# Mutating a minibinder against a DUF4170 domain-containing protein

The surface covered by this minibinder centred on a target helix bearing two tryptophans and several charged side chains, bordered by loops and a short stretch of strand. The target was a DUF4170 domain-containing protein from unclassified Dolichocephalovirinae, and the binder had 66 residues.

Target sequence: MPDTYYVYGGEHPHPRDEAFRDPRKIIFVGSFTRREDARDAWKAYAWQTVDNALMRFHINTYDEMIVAHGKPVADLVVRASGATYS

Starting binder: MNEEYITIKLRGLSLRVKRKYADAQIENFEDMIREFAASPGSLSEDDREMVKELKKAIEELEEKIK

Predicted complex (target, then binder):
Amino acid sequence: MPDTYYVYGGEHPHPRDEAFRDPRKIIFVGSFTRREDARDAWKAYAWQTVDNALMRFHINTYDEMIVAHGKPVADLVVRASGATYS
Amino acid sequence: MNEEYITIKLRGLSLRVKRKYADAQIENFEDMIREFAASPGSLSEDDREMVKELKKAIEELEEKIK
């Protein structure tokens, strides 16, 4: 299965915490097979919100999302992407 | 309550950062630098300049929170 890079973000309640303040308010930006394409999309959103220290945008594969945020969040992002058959 | 702010410059913008969130702001800038560094061989000149500006902003924040 090719790598899929998910770009998403939201507010984190603690400066050094990877946990989202409200996983249901996660902003889904896009999913990409090339990290360079993910970076271009990520850059636009990260730059627009750079003045909010608690707003963080990420580029992660599914497995990386599980490590960083846990499986429930990873599944929410994947569902938002529409990448799985329903 | 009176919140202390630190002002830093980033690419011509003045950012007002609450002192209690300075570490989070540094982490965010470091994450952005890491994302640019993770892409093999495809950084534009603007991307490289942005990385330089992010590093300067980190240095400014670290100095001002001493």

All structures and binding outcomes here were computed, and none was measured experimentally. Each mutant was built on the best design so far and compared with it.

## Leu13 to Arg

Predicted affinity for the Leu13 to Arg mutant went up. Leucine, on the binder's second strand, had made no lasting target contact. The longer arginine hydrogen-bonded to the backbone of target Trp47, a likely source of the gain, and binder Leu15 settled against target Val50. The mutation was kept.

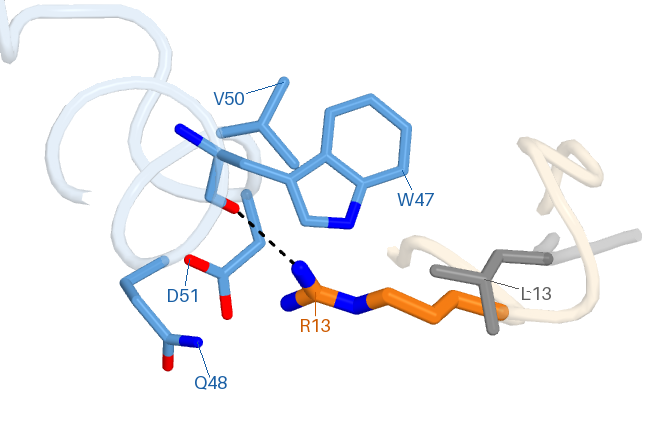
Leu13 to Arg near target Trp47, Val50 and Asp51, with the old side chain gray, the new one orange and target residues blue. Each close-up shows one of several predicted models, with close polar atoms joined by dashes; the text follows the consensus of the predictions, so the two can differ.

## Leu15 to Ile

For the Leu15 to Ile mutant, modelled binding was stronger than that of the best design so far. Both side chains touched target Val50 and Asp51, but binder Arg13 gained a salt bridge to Asp51. Beta-branched isoleucine suits strands and may have steadied this one. It was carried forward.

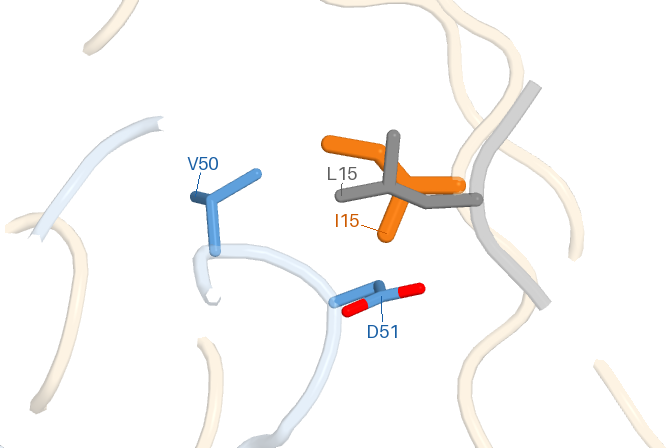
Leu15 to Ile beside target Val50 and Asp51.

## Glu27 to Asp and Glu30 to Pro

The mutant with Glu27 to Asp and Glu30 to Pro lost much predicted affinity and was dropped. Aspartate kept the salt bridge to target Arg16 but no longer lay against it. Position 30 had no steady contact either way, though proline, lacking a backbone NH, may have disrupted the binder's first helix.

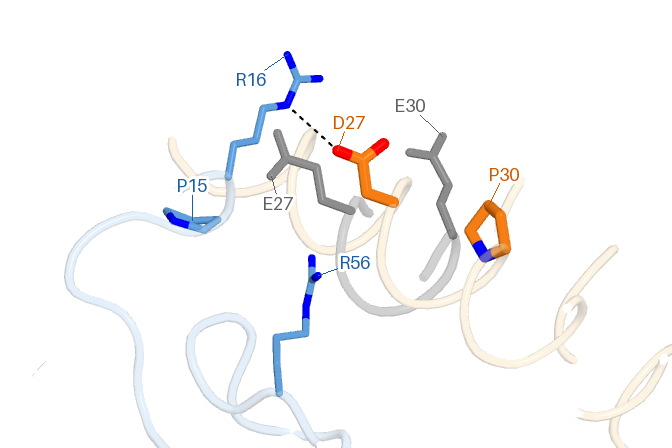
Glu27 to Asp and Glu30 to Pro, with target Pro15, Arg16 and Arg56.

## Gln25 to Leu and Glu27 to Val

Predicted affinity went down with Gln25 to Leu and Glu27 to Val. Leucine still touched target Ala53 but could not make glutamine's hydrogen bond to the Val50 backbone. Valine rested on target Pro15 and Arg16, giving up the salt bridge. Either polar loss could have mattered, and the pair was discarded.

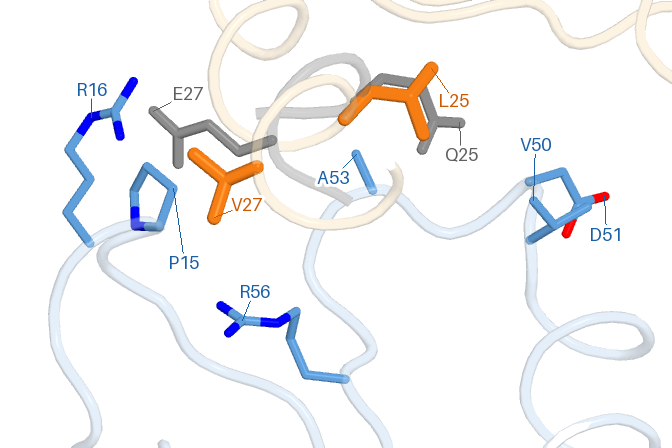
Gln25 to Leu and Glu27 to Val, with target Pro15, Arg16, Val50 and Ala53.

## Arg11 to His and Phe36 to Tyr

With Arg11 to His and Phe36 to Tyr, computed binding was on par with the best design so far. Loop position 11 lost its contact with target Trp47, while tyrosine, in the first helix, gained a hydrogen bond to that tryptophan and left target Arg39. The effects may have cancelled, and neither mutation was kept.

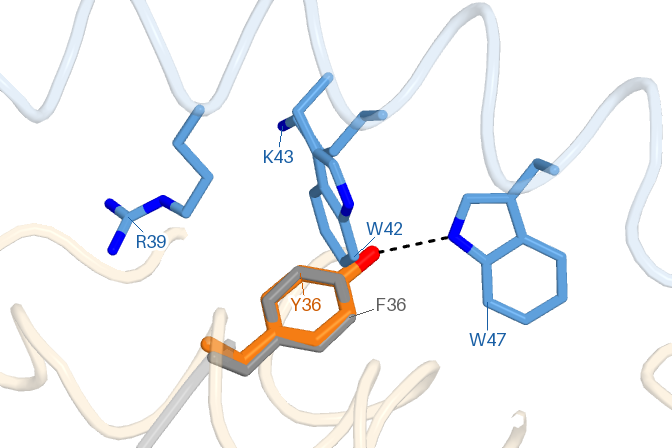
Phe36 to Tyr among target Arg39, Trp42, Lys43 and Trp47.

## Asn28 to Phe

The Asn28 to Phe mutant lost a great deal of predicted affinity. Asparagine, in the first helix, had leaned on target Arg56, and the ring additionally reached Ala46, Thr49, Val50 and Ala53. Binder Ile15 lost contact with Val50, so the added bulk may have crowded the interface. Asparagine stayed.

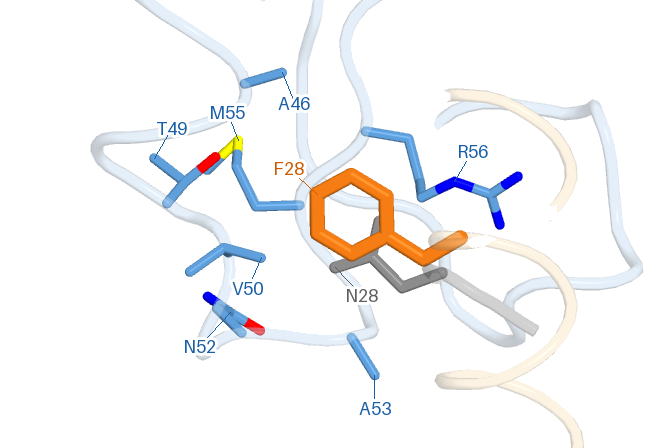
Asn28 to Phe near target Ala46, Thr49, Val50, Ala53 and Arg56.

## Glu27 to Asp and Asp47 to Ser

Predicted affinity fell sharply with Glu27 to Asp and Asp47 to Ser, and both were dropped. The original residues had formed salt bridges with target Arg16 and Lys43, respectively. Shortening one acid and removing the other might have weakened these, but the mutant could not be placed reliably on the target, so its contacts were unknown.

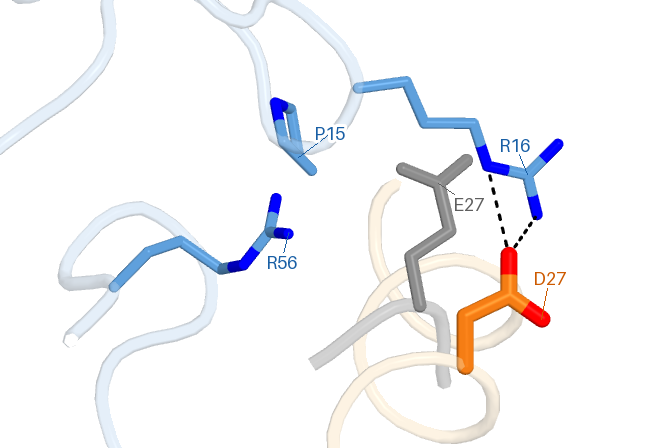
Glu27 to Asp with target Pro15, Arg16 and Arg56.

## Gln25 to Tyr and Asp46 to Glu

For Gln25 to Tyr with Asp46 to Glu, modelled binding was far weaker, and the pair was set aside. Tyrosine hydrogen-bonded to the target backbone at Asp51 and Ala53 instead of Val50, while binder Arg13 lost its hold on target Trp47. Glu46, in the binder's second helix, only grazed target Lys43. The ring may have displaced its neighbours, though its effect was not isolated.

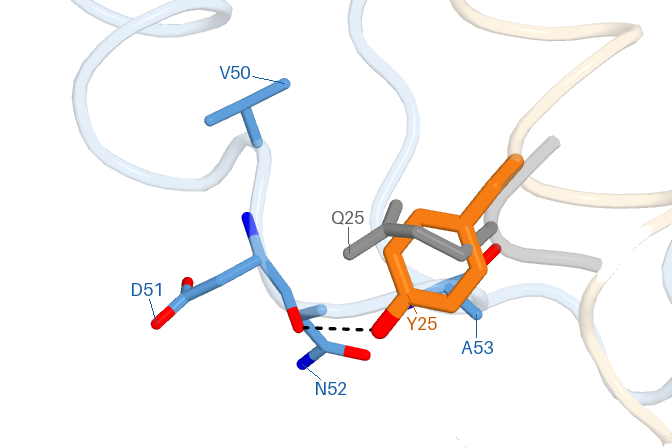
Gln25 to Tyr beside target Val50, Asp51 and Ala53.

## Tyr21 to Leu and Glu35 to Gln

The mutant with Tyr21 to Leu and Glu35 to Gln gained predicted affinity, and both were kept. Loop position 21 left target Leu54 and merely brushed Ala53. Glutamine, in the first helix, stayed against target Trp42 and Ile59 but lost the salt bridge to Arg35. Binder Glu27 and Met32 gained packing on target Pro15 and Ala46, yet the contacts did not clearly explain the improvement.

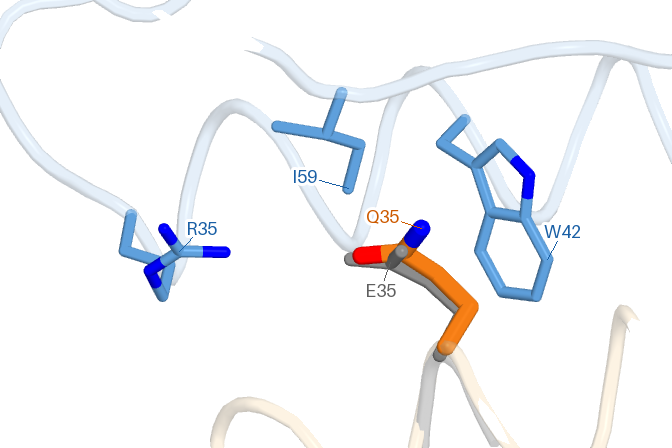
Glu35 to Gln with target Arg35, Trp42 and Ile59.

## Phe29 to Tyr and Met50 to Lys

Predicted affinity dropped steeply with Phe29 to Tyr and Met50 to Lys. Tyrosine stayed against target Val50 and added a hydrogen bond to its backbone. Lysine, in the second helix, still touched target Trp47 but left Lys43, perhaps repelled by its like charge. Binder Arg13 also let go of Trp47. Neither mutation was retained.

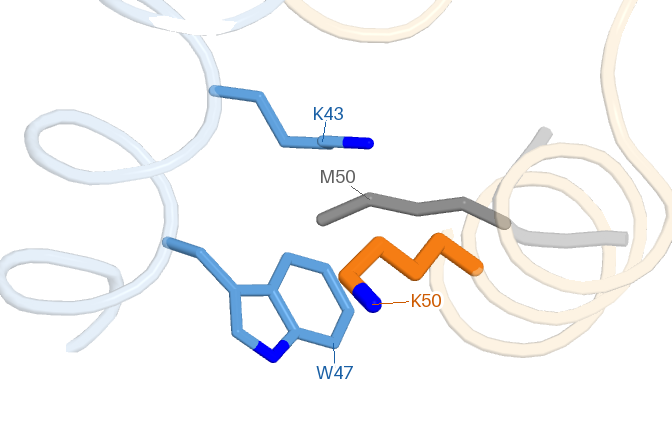
Met50 to Lys beside target Lys43 and Trp47.

## Asp31 to Leu and Ala38 to Lys

With Asp31 to Leu and Ala38 to Lys, computed binding was stronger, and both were carried forward. Aspartate had rested on target Arg56, and leucine covered Pro15 as well. One helical turn away, binder Asn28 gained hydrogen bonds to the target backbone at Ala53 and Met55. Position 38 had no steady contact before or after, so better nonpolar packing at 31 was a plausible but unproven cause.

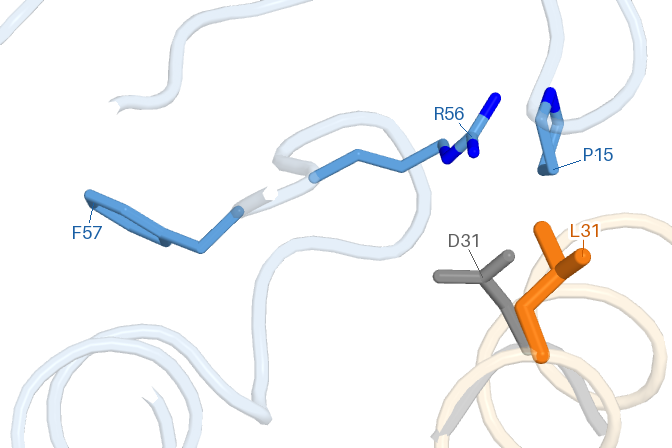
Asp31 to Leu near target Pro15, Arg56 and Phe57.

## Phe36 to Asp

The Phe36 to Asp mutant suffered a large loss of predicted affinity and was discarded. The ring had lain against target Arg39, Trp42 and Lys43, whereas aspartate made only a salt bridge to Arg39. Binder Arg13 also lost target Trp47. A charge pair apparently could not replace the aromatic packing.

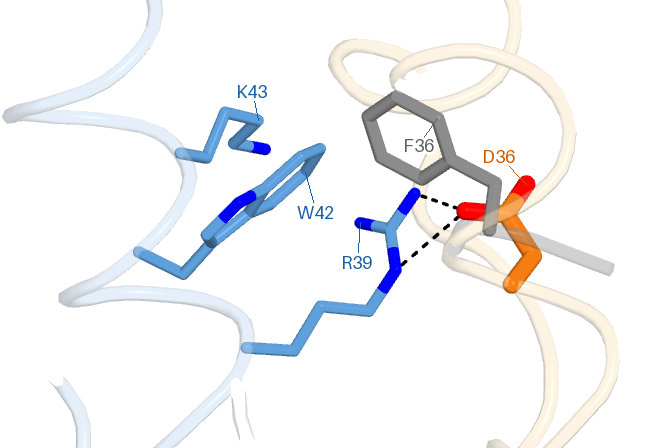
Phe36 to Asp with target Arg39, Trp42 and Lys43.

## Phe36 to Tyr

Predicted affinity for Phe36 to Tyr alone went down. Tyrosine again held target Trp42 and Lys43, left Arg39 and hydrogen-bonded to Trp47, while binder Arg13 stopped packing against Trp47. Accommodating the hydroxyl seemed to cost more than it returned, so phenylalanine stayed. The earlier tie had involved a second mutation and a different background.

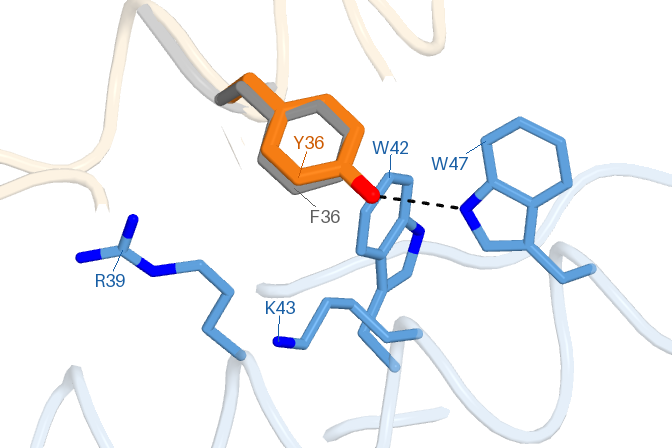
Phe36 to Tyr beside target Arg39, Trp42, Lys43 and Trp47.

## Phe29 to His and Ser39 to Pro

For Phe29 to His with Ser39 to Pro, modelled binding roughly matched the best design so far. Histidine only skimmed target Val50, where phenylalanine had packed, and loop position 39 remained in faint contact with target Arg35. The pair appeared tolerated but was not adopted.

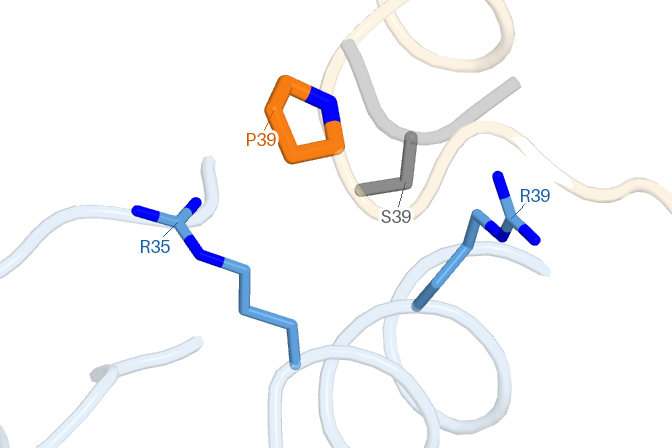
Ser39 to Pro near target Arg35 and Arg39.

## Gln35 to Trp

The Gln35 to Trp mutant lost predicted affinity by a wide margin. Tryptophan kept target Trp42 and Ile59, reached His58 and hydrogen-bonded to the Phe57 backbone. However, binder Asn28 lost its grip on target Ala53, suggesting that the large ring shifted the first helix. Glutamine was retained.

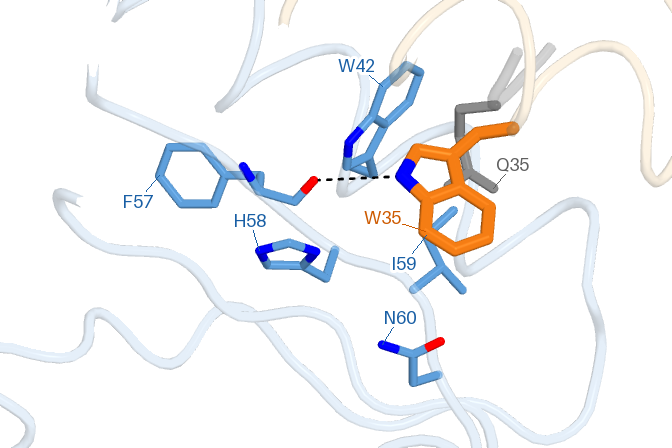
Gln35 to Trp among target Trp42, Phe57, His58 and Ile59.

## Leu10 to Val and Ser39 to Glu

Predicted affinity stayed about the same with Leu10 to Val and Ser39 to Glu. Valine, on the first strand, preserved contact with target Trp47, and glutamate formed salt bridges with target Arg35 and Arg39. Binder Gln35 and Phe36 each lost some packing, possibly offsetting those bridges. Neither mutation was kept.

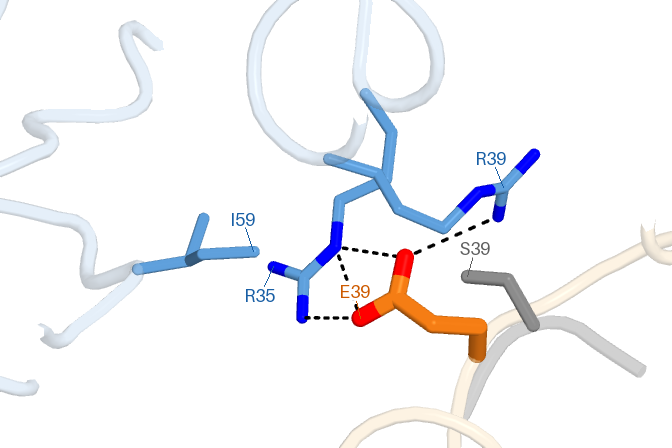
Ser39 to Glu with target Arg35, Arg39 and Ile59.

## Glu27 to Val and Ser39 to Asp

With Glu27 to Val and Ser39 to Asp, computed binding was stronger, and both were kept. Valine gave up the salt bridge to target Arg16 but nestled against His14, Pro15 and Arg16. Aspartate lay against target Arg35, which serine had scarcely reached. Neither could be credited alone, but the result hinted that Gln25 to Leu had caused the earlier loss alongside Val27.

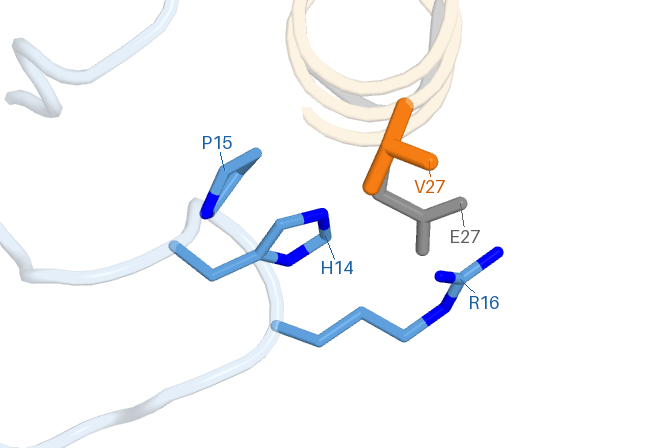
Glu27 to Val beside target His14, Pro15 and Arg16.

## The resulting design

The best design overall carried Leu13 to Arg, Leu15 to Ile, Tyr21 to Leu, Glu27 to Val, Asp31 to Leu, Glu35 to Gln, Ala38 to Lys and Ser39 to Asp. Its predicted binding was far stronger than that of the starting binder, and its interface was modelled with confidence.

Final binder: MNEEYITIKLRGRSIRVKRKLADAQIVNFELMIRQFAKDPGSLSEDDREMVKELKKAIEELEEKIK

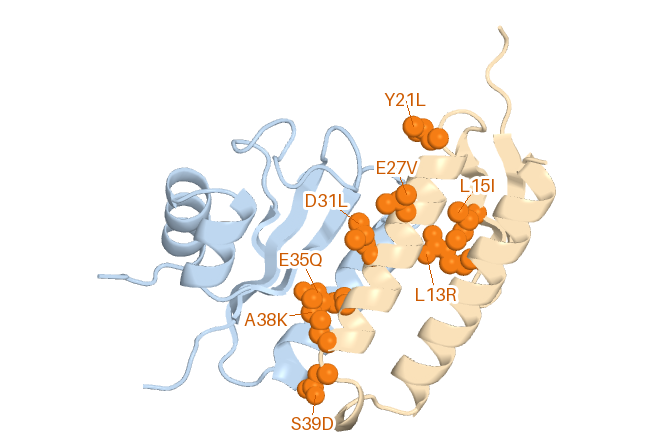
The final complex, with the target pale blue, the binder pale orange and side chains that differ from the start as orange spheres.

## What this target wanted from a binder

Along the target helix, the predictions favored phenylalanine at binder position 36, lying against target Arg39, Trp42 and Lys43. In the best design, binder Leu10, Arg11, Arg13 and Met50 surrounded target Trp47, with Arg13 reaching its backbone, and aspartates at binder positions 39, 46 and 47 met the helix's positive charges.

At the target loops, they favored isoleucine at binder position 15, amides at 25 and 28 that could bond to the target backbone, and designs with modest nonpolar residues at 27 and 31 over target Pro15.

They disfavored aromatic rings at binder positions 28 and 35, despite the added contacts, and aspartate or tyrosine at 36. Less certainly, since these came in pairs, they also disfavored replacing Gln25 or Asp47, shortening Glu27 to aspartate, and placing proline at 30 or lysine at 50.